# Editing a minibinder against uracil-DNA glycosylase

The target is uracil-DNA glycosylase from unclassified Halobacteriales, possibly a single domain of it.

Target sequence: MRAPGEPAVYGYGDANADFHVVGADAETHGGAETGVPFTDSLVGRRIQAVLHAVGFAAEPYSNAPGLSNCYLSYLRLSPGDPADLERYVDAEIRAINAHILLPVGDDALSYVLEEFTTRARKLPHDAARLHADEVRGRGFLVVPVADPADWTDDDEAALLDRLESILDGDYRQTKGVATRIG

Starting binder, the first incumbent: MSEEEEEARREIERLAEKIHEYRIALIALRKSGFDSEEVREIIREAMELLRKAARVTPSGDLESLRKIAAELREFLARHGESIERLLRERR

Modelled complex:
């Protein structure tokens, strides 16, 4: 039974973003009270710290972050209703049409691998294992992100290093092509 | 929780879903080359309104719920026909 007052948390950020971070839902990744993905939680603080370090967020943390070149959204608009997943997620990802997709956690990773790559049967649907790797997608470069609730210091550093590497390259001209091999 | 509060929450959900669908469609339209100040303003207004609805709906009293529902209805009344026209005319 869905708890009373569970909100729908909609996508937020720069509609012209080159980087699109996709989480699971507000119960898992925060924002139920703020209405903004990746807020009001340890997960939100950790994700936003990385976004700030690479220049996408105006400050290290905010309940309503000022985002540049980054869009945030969830698979499920409200927790516990998987029927909403398919109606909006595909359309939103295609509309934002970022160059880089960052699925956060196993659910988002599994969805992105299945819907936006040809690699779903070849790769583990395990965000911790694929953390900060580059996976070629159909029209996107996919950078899986381990669930921030479980990050070590190495996980934060690896993601930051990957994003800085992508930003140093010509990612806008190489959409869907990994910038580093192996 | 009163029946009136439950009904207001269901209406908010329905209206917000429609606005979300419109917002996604307008973002896609803008990216396909049909970018205008009208389109950008509607997208921005929708995003702020959806965020407000998400903040109010979990714990709002009946008056607050009815107020946000009215704002959502007003958005659709002001923009619905022009959005439908833009989407139809722009391929």
């Amino acid at each position: 039974m869905r708890a009373p007052g569970e909100p729908a948390v909609y996508g937020y950020g720069d509609a012209n973003a080159d980087f699109h971070v996709v989480g699971a839902d507000a119960e898992t990744h925060g924002g139920a009270e703020t209405g903004v993905p990746f807020t009001d939680s340890l997960v939100g603080r950790r994700i936003q710290a990385v976004l700030h370090a690479v220049g996408f967020a105006a400050e290290p943390y905010s309940n309503a972050p000022g985002l540049s070149n980054c869009y945030l959204s969830y698979l499920r608009l409200s927790p516990g209703d998987p029927a909403d997943l398919e109606r909006y997620v595909d359309a939103e990802i295609r509309a934002i049409n970022a160059h880089i997709l960052l699925p956060v956690g196993d659910d988002a990773l599994s969805y992105v691998l299945e819907e936006f790559t040809t690699r779903a049967r070849k790769l583990p649907h395990d965000a911790a294992r694929l953390h900060a790797d580059e996976v070629r997608g159909r029209g996107f470069l996919v950078v899986p992100v381990a669930d921030p609730a479980d990050w070590t210091d190495d996980d934060e550093a690896a993601l930051l290093d990957r994003l800085e590497s992508i930003l140093d390259g010509d990612y806008r001209q190489t959409k869907g092509v990994a910038t580093r091999i192996g | 929780m009163s029946e009136e509060e439950e009904e207001a929450r269901r209406e908010i959900e329905r209206l917000a879903e429609k606005i979300h669908e419109y917002r996604i469609a307008l973002i896609a339209l803008r990216k396909s080359g049909f970018d205008s100040e009208e389109v950008r303003e509607i997208i921005r207004e929708a995003m702020e309104l959806l965020r407000k609805a998400a903040r109010v709906t979990p714990s709002g009293d009946l008056e607050s719920l009815r107020k946000i529902a009215a704002e959502l209805r007003e958005f659709l009344a002001r923009h619905g026909e022009s959005i439908e026209r833009l989407l139809r005319e722009r391929r």

All structures and binding outcomes here are computer predictions, not measurements.

## Design 1: A16L and A28F

On binder helix 1, Ala16 rests against target Tyr10, and Ala28 against target Ala95. Under these edits, the predicted interface becomes much weaker, so the incumbent stays. Both larger side chains only graze their partners, the binder shifts, and its Lys31 loses hydrogen bonds to the target backbone. At least one site probably lacks room.

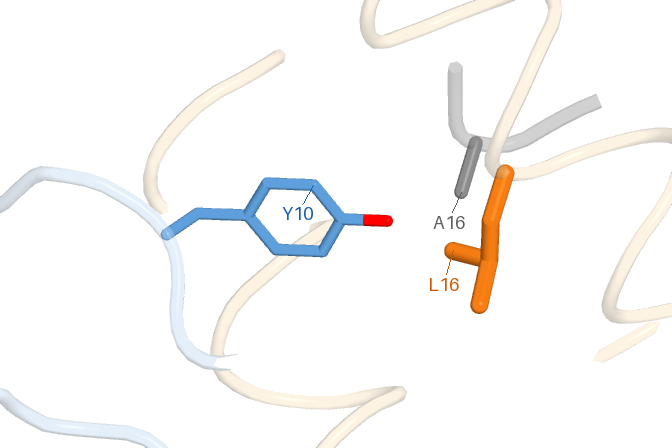
A16L beside target Tyr10, with the old side chain gray, the new one orange and target residues blue. The close-ups each come from a single predicted structure, whose polar contacts are dashed; the text follows the consensus of the predictions, so the two can differ.

## Design 2: A16K and E17V

Binder Ala16 touches target Tyr10. Its neighbor Glu17 forms a salt bridge with target Arg87, touches Tyr88 and lies near the like-charged Asp84. Modelled binding drops sharply, and both edits are discarded. No reliable pose emerges, so crowding by lysine and loss of the salt bridge remain only possible causes.

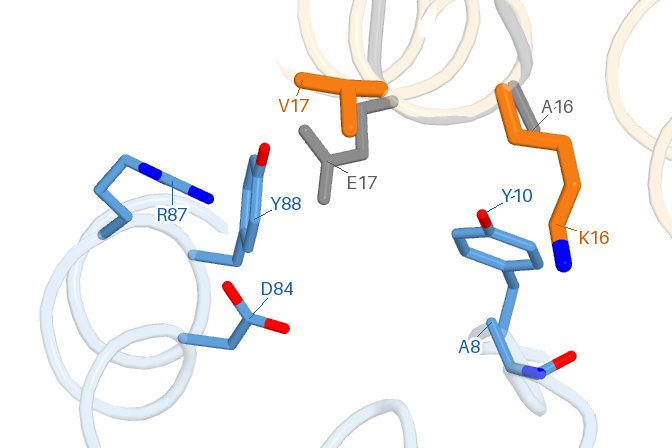
A16K and E17V overlaid on the incumbent's pose, near target Tyr10, Asp84, Arg87 and Tyr88.

## Design 3: H20I, I27F and L50A

Binder His20 lies against target Tyr10 and Tyr88, and Ile27 against Ala15, Ala95 and Ile96. Leu50, on binder helix 2, also meets target Tyr10. Predicted affinity is severely compromised, and the incumbent stands. The model cannot place this binder with confidence. Reshaping three packing residues together may disrupt the fit.

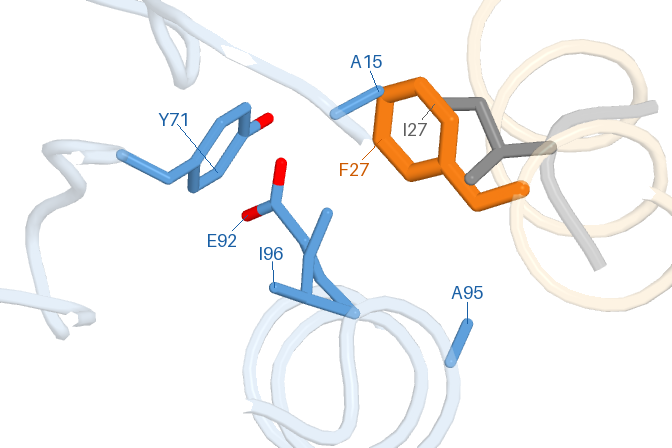
I27F among target Ala15, Tyr71, Glu92, Ala95 and Ile96.

## Design 4: E3P and H20F

Binder Glu3 has no lasting target contact, while His20 touches target Tyr10 and Tyr88. The predicted interface becomes stronger, making this the incumbent. Pro3 stays clear of the target. Phe20 keeps both tyrosines and adds target Leu77 and Glu92, while binder Met47 gains target Gly13. A larger, nonpolar ring plausibly fills this aromatic site better, though the edits are not tested separately.

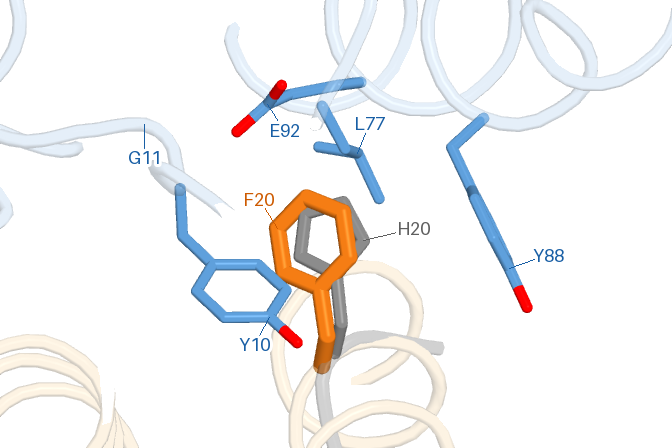
H20F among target Tyr10, Leu77, Tyr88 and Glu92.

## Design 5: R30S and R55I

Binder Arg30 hydrogen-bonds to target Asn16 and the Ala15 backbone, while Arg55 leans on target Thr34. Binding holds steady in the model, and the incumbent remains. Ser30 only brushes Asn16, Ile55 retains Thr34, and binder Arg51 gains target Gly35. Neither arginine appears essential.

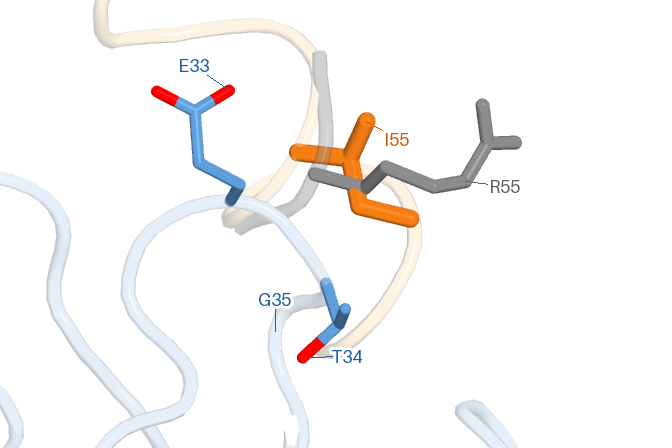
R55I beside target Glu33, Thr34 and Gly35.

## Design 6: E17I, A54I and R55Y

Binder Glu17 pairs with target Arg87 and hydrogen-bonds to Tyr88. Binder Ala54 skims target Pro7, Ala8, Ala32 and Gly35, and Arg55 touches Thr34. Predicted affinity is heavily compromised, so the edits are dropped. Ile17 loses the polar bonds, and Tyr55 merely grazes target Glu33. Ile54 presses against target Pro7, Ala8, Tyr10 and Gly35, but this extra packing either fails to compensate or crowds the loops.

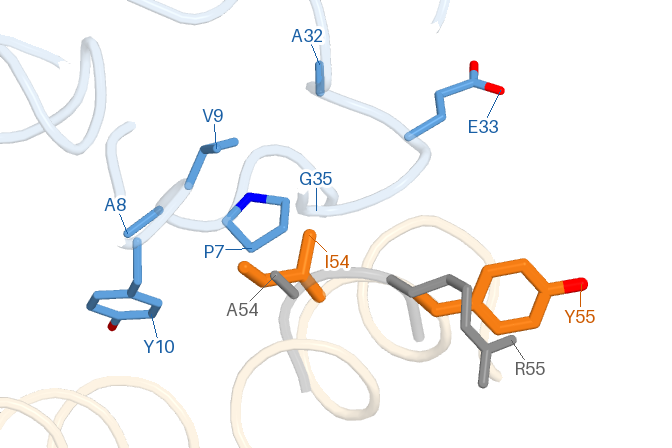
A54I and R55Y near target Pro7, Ala8, Tyr10, Glu33 and Gly35.

## Design 7: K31V, M47I and A54L

Binder Lys31 hydrogen-bonds to the target Ile96 backbone, Met47 contacts target Tyr12 and Gly13, and Ala54 lightly touches the loops at target Pro7 and Gly35. The predicted interface becomes far weaker, leaving the incumbent in place. No dependable pose is found. Valine cannot make lysine's hydrogen bond, and the other branched side chains may fit poorly.

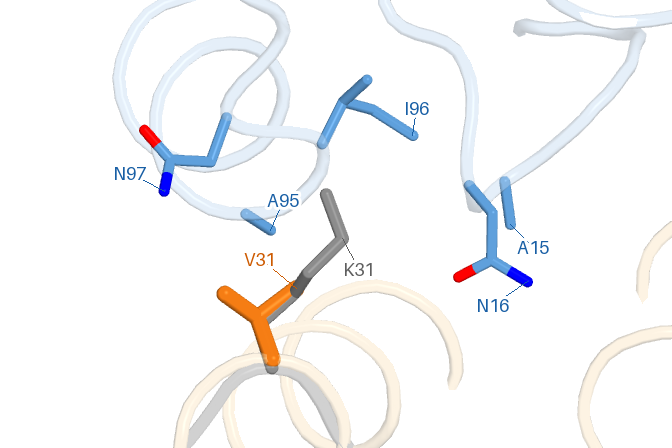
K31V overlaid on the incumbent's pose, near target Ala15, Asn16 and Ile96.

## Design 8: E13R and M47Q

Binder Glu13 forms a salt bridge with target Arg2, and Met47 sits against target Tyr12 and Gly13. Modelled binding rises, and both edits enter the incumbent. Arg13 hydrogen-bonds to the target Glu6 backbone. Gln47 keeps Tyr12 and bonds to the Gly13 backbone, which its amide suits better than methionine's sulfur. These bonds may outweigh the lost Arg2 pairing and binder Arg23's lost links to target Gly11 and Glu92.

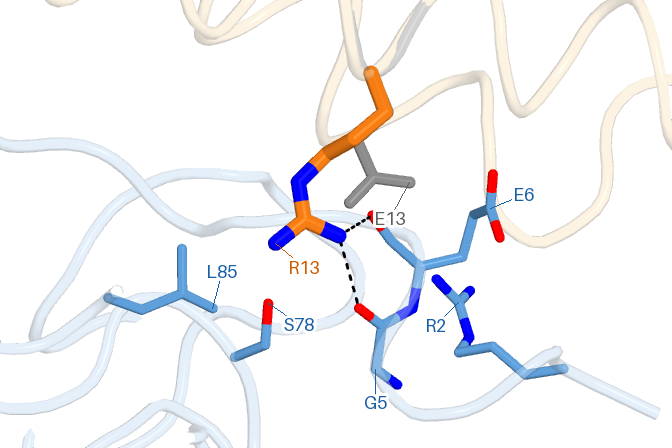
E13R near target Arg2, Gly5, Glu6 and Ser78.

## Design 9: K31Q, R51V and P58A

Binder Lys31 touches target Asn16 and bonds to the Ile96 backbone. Binder Arg51 covers target Tyr12 and Val36, and Pro58 meets Pro7. Predicted affinity improves, and all three edits carry forward. Gln31 keeps the backbone bond and adds one to Asn16, Val51 preserves both contacts, and Ala58 adds target Glu33. Binder Arg13 gains target Ala8 and a salt bridge with Asp81. The benefit may be spread across these changes.

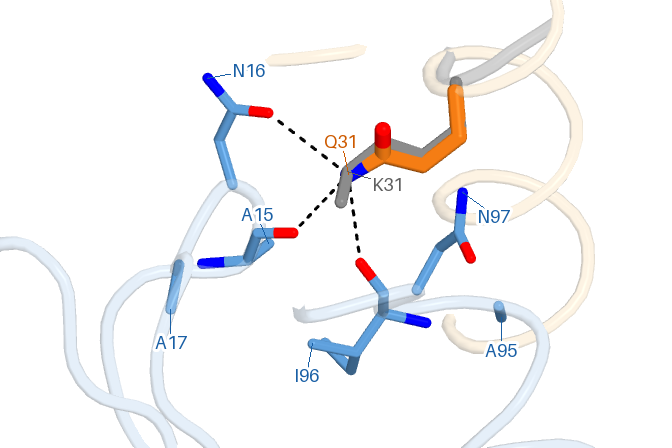
K31Q near target Ala15, Asn16 and Ile96.

## Design 10: Q31R and A54T

Binder Gln31 bonds to target Asn16 and the Ile96 backbone, while Ala54 skims the target's loops. The predicted interface becomes neither stronger nor weaker, so the incumbent stays. Arg31 exchanges Asn16 for the target Asn97 backbone. Thr54 contacts target Pro7 and Gly35 and bonds to the Ala8 backbone. A small polar residue apparently fits, but added hydrogen bonds need not help.

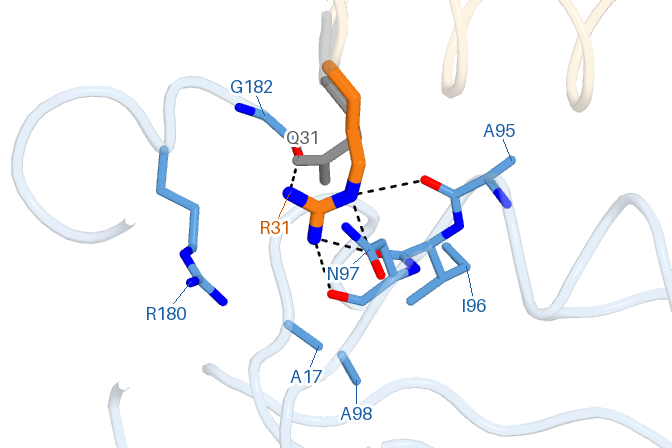
Q31R near target Ala95, Ile96 and Asn97.

## Design 11: Q31R, A54T and A69V

The same edits at binder Gln31 and Ala54 are joined by one at Ala69, on helix 3, which has no stable target contact. Modelled binding holds steady, and nothing is adopted. Thr54 repeats its contacts and Val69 makes none. Arg31 now only rests against target Asn97, suggesting that its hydrogen bonds are dispensable.

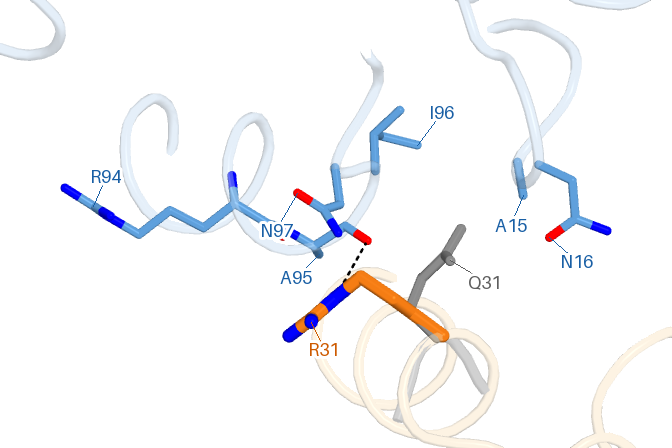
Q31R near target Asn16, Ile96 and Asn97.

## Design 12: R9W and L50K

Binder Arg9 touches target Gly5, and Leu50 touches target Tyr10. Predicted affinity is compromised, and the incumbent stands. Trp9 moves to target Ala3 and Pro4, while Lys50 still meets Tyr10. Binder Arg13 loses target Ala8 and Ser78, and Gln31 loses Asn16. Placing a charge at a hydrophobic contact may be costly, though tryptophan could also be responsible.

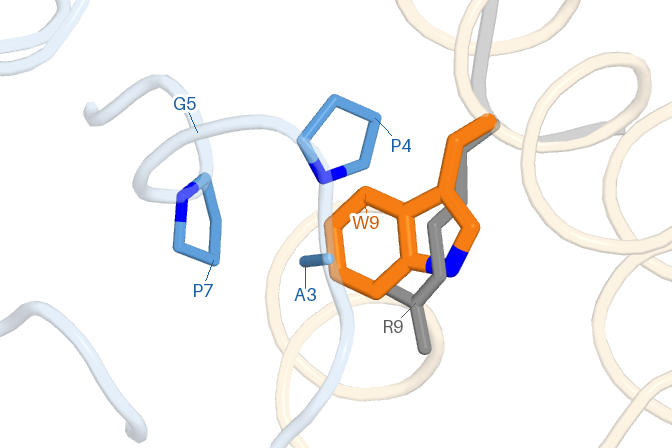
R9W beside target Ala3, Pro4, Gly5 and Pro7.

## Design 13: A16Q, E17A and Q47I

Binder Ala16 rests on target Tyr10, Glu17 by now only brushes Tyr10 and Tyr88, and Gln47 engages target Tyr12 and Gly13. The predicted interface becomes much weaker, and the edits are discarded. The binder shifts, leaving Gln16 and Ala17 grazing Tyr10, and Ile47 grazing target Ala15, Tyr71 and Ile96. Crowding at 16 or loss of the backbone bond at 47 could explain this.

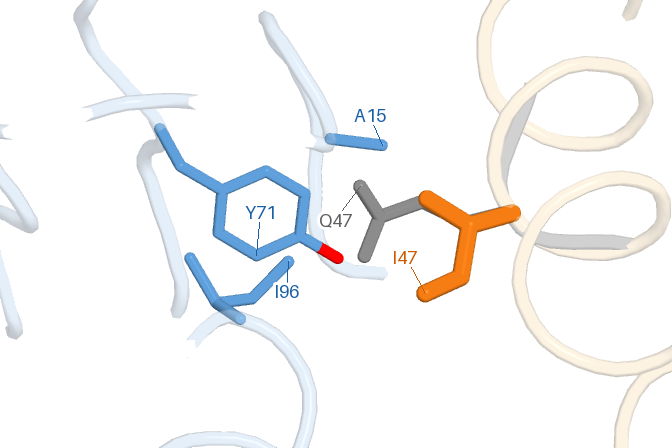
Q47I near target Ala15, Tyr71 and Ile96, with the incumbent overlaid on this design's pose.

## Design 14: R10A, Q31R and R91Q

Binder Arg10 skims target Pro4 and Gly5, Gln31 bonds to target Asn16 and Ile96, and Arg91 has no steady partner. Binding is level in the model, so the incumbent remains. Ala10 and Gln91 make no lasting contact, and Arg31 leans on target Asn97. The two removed arginines probably contribute little.

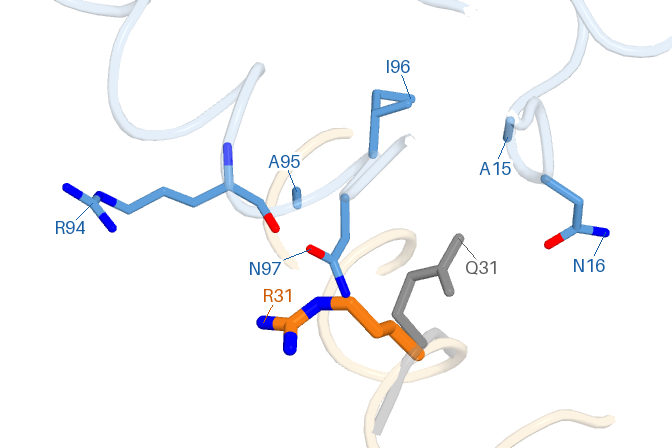
Q31R beside target Asn16, Ala95, Ile96 and Asn97.

## Design 15: R13E, E21Q and R23K

Binder Arg13 engages target Ala8, Ser78 and Asp81. Binder Glu21 hydrogen-bonds to target Tyr88, and Arg23 to Tyr71. Predicted affinity is essentially unaltered, and the incumbent stays. Glu13 pairs with target Arg2 again, Gln21 keeps Tyr88, and Lys23 keeps Tyr71 while adding the Gly11 backbone. Position 13 seems to accept either charge because each finds a partner.

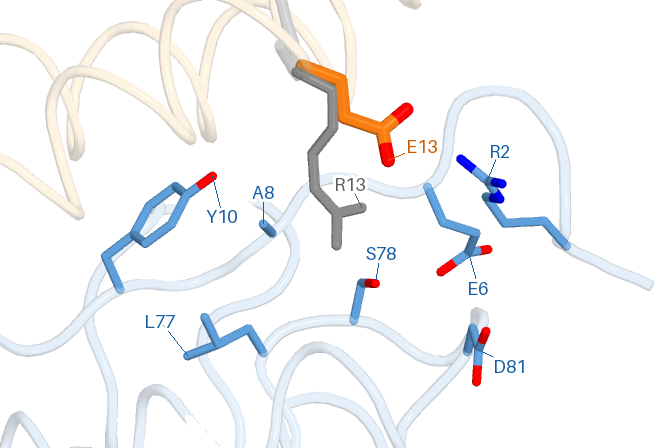
R13E among target Arg2, Ala8, Ser78 and Asp81.

## Design 16: E21M and V51Y

Binder Glu21 both touches and hydrogen-bonds to target Tyr88, while Val51 contacts target Tyr12 and Val36. The predicted interface becomes weaker, so neither edit is kept. Met21 retains the packing without the bond, and Tyr51 adds target Ala64. Binder Arg13 loses target Asp81 and approaches the like-charged Arg2, while Gln31 loses Asn16. These polar losses probably outweigh the added packing.

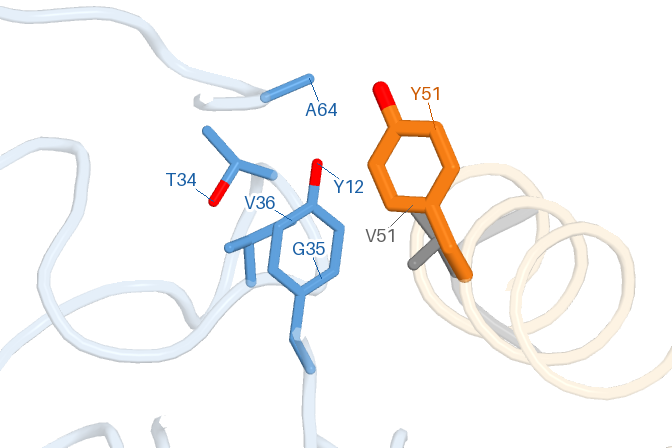
V51Y near target Tyr12, Val36 and Ala64.

## Design 17: E21R, Q47M and A54L

Binder Glu21 bonds to target Tyr88, Gln47 engages target Tyr12 and Gly13, and Ala54 skims the target's loops. Modelled binding drops steeply, and the incumbent stands. In a shifted pose, Arg21 has no steady contact, Met47 meets target Tyr10, and Leu54 meets Leu85. Earlier incumbents accommodate Met47, so the charge reversal or the bulk at 54 is the likelier cause.

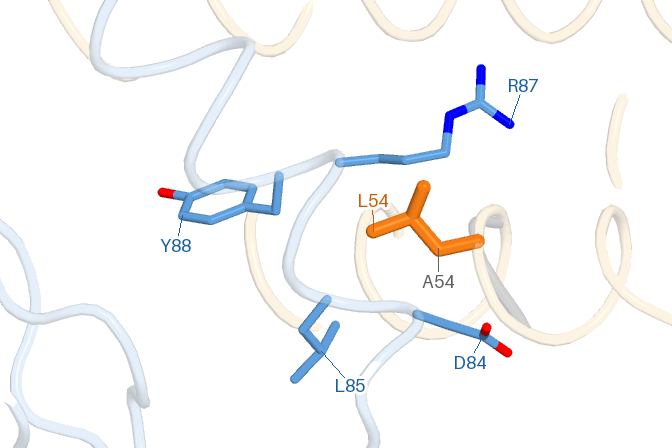
A54L near target Asp84, Leu85, Arg87 and Tyr88, with the incumbent overlaid on this design's pose.

## What this target wants from a binder

Design 9 is the best overall, with far better predicted binding than the start. It carries E3P, E13R, H20F, K31Q, M47Q, R51V and P58A.

Final sequence: MSPEEEEARREIRRLAEKIFEYRIALIALRQSGFDSEEVREIIREAQELLVKAARVTASGDLESLRKIAAELREFLARHGESIERLLRERR

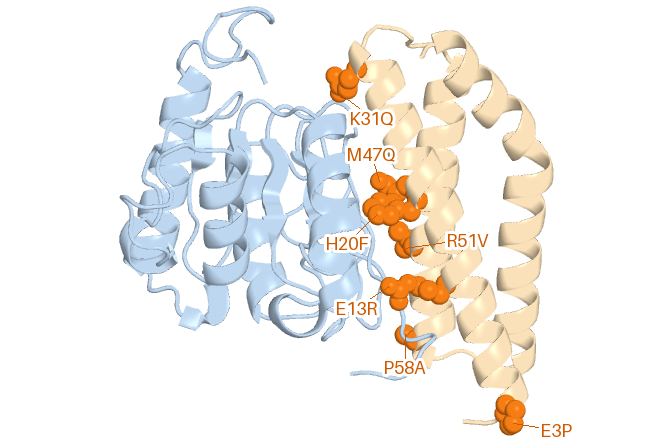
The final complex, with the target pale blue, the binder pale orange and side chains that differ from the start as orange spheres.

Every design combines edits, so preferences at single positions are inferences. The predictions favor a nonpolar center on binder helices 1 and 2. Phe20 sits between target Tyr10 and Tyr88, with Ala16 and Leu50 also against Tyr10. Binder Ile24, Ile27 and Ala28 cover the target helix from Ala91 to Ile96, and a compact Val51 suffices against target Tyr12 and Val36.

Around that center, they favor polar side chains: glutamate or glutamine at binder position 21 for target Tyr88, arginine or lysine at 23 for Tyr71, glutamine or arginine at 31 near Ile96, and glutamine at 47 for the Gly13 backbone. Either arginine or glutamate serves at 13.

They disfavor designs that enlarge binder Ala16 or Ala28, replace Leu50, remove the polar group at 17 or 31, or put methionine or arginine at 21. Isoleucine at 47 and isoleucine or leucine at 54 also appear only in designs with much weaker predicted binding, whereas alanine or threonine fits at 54.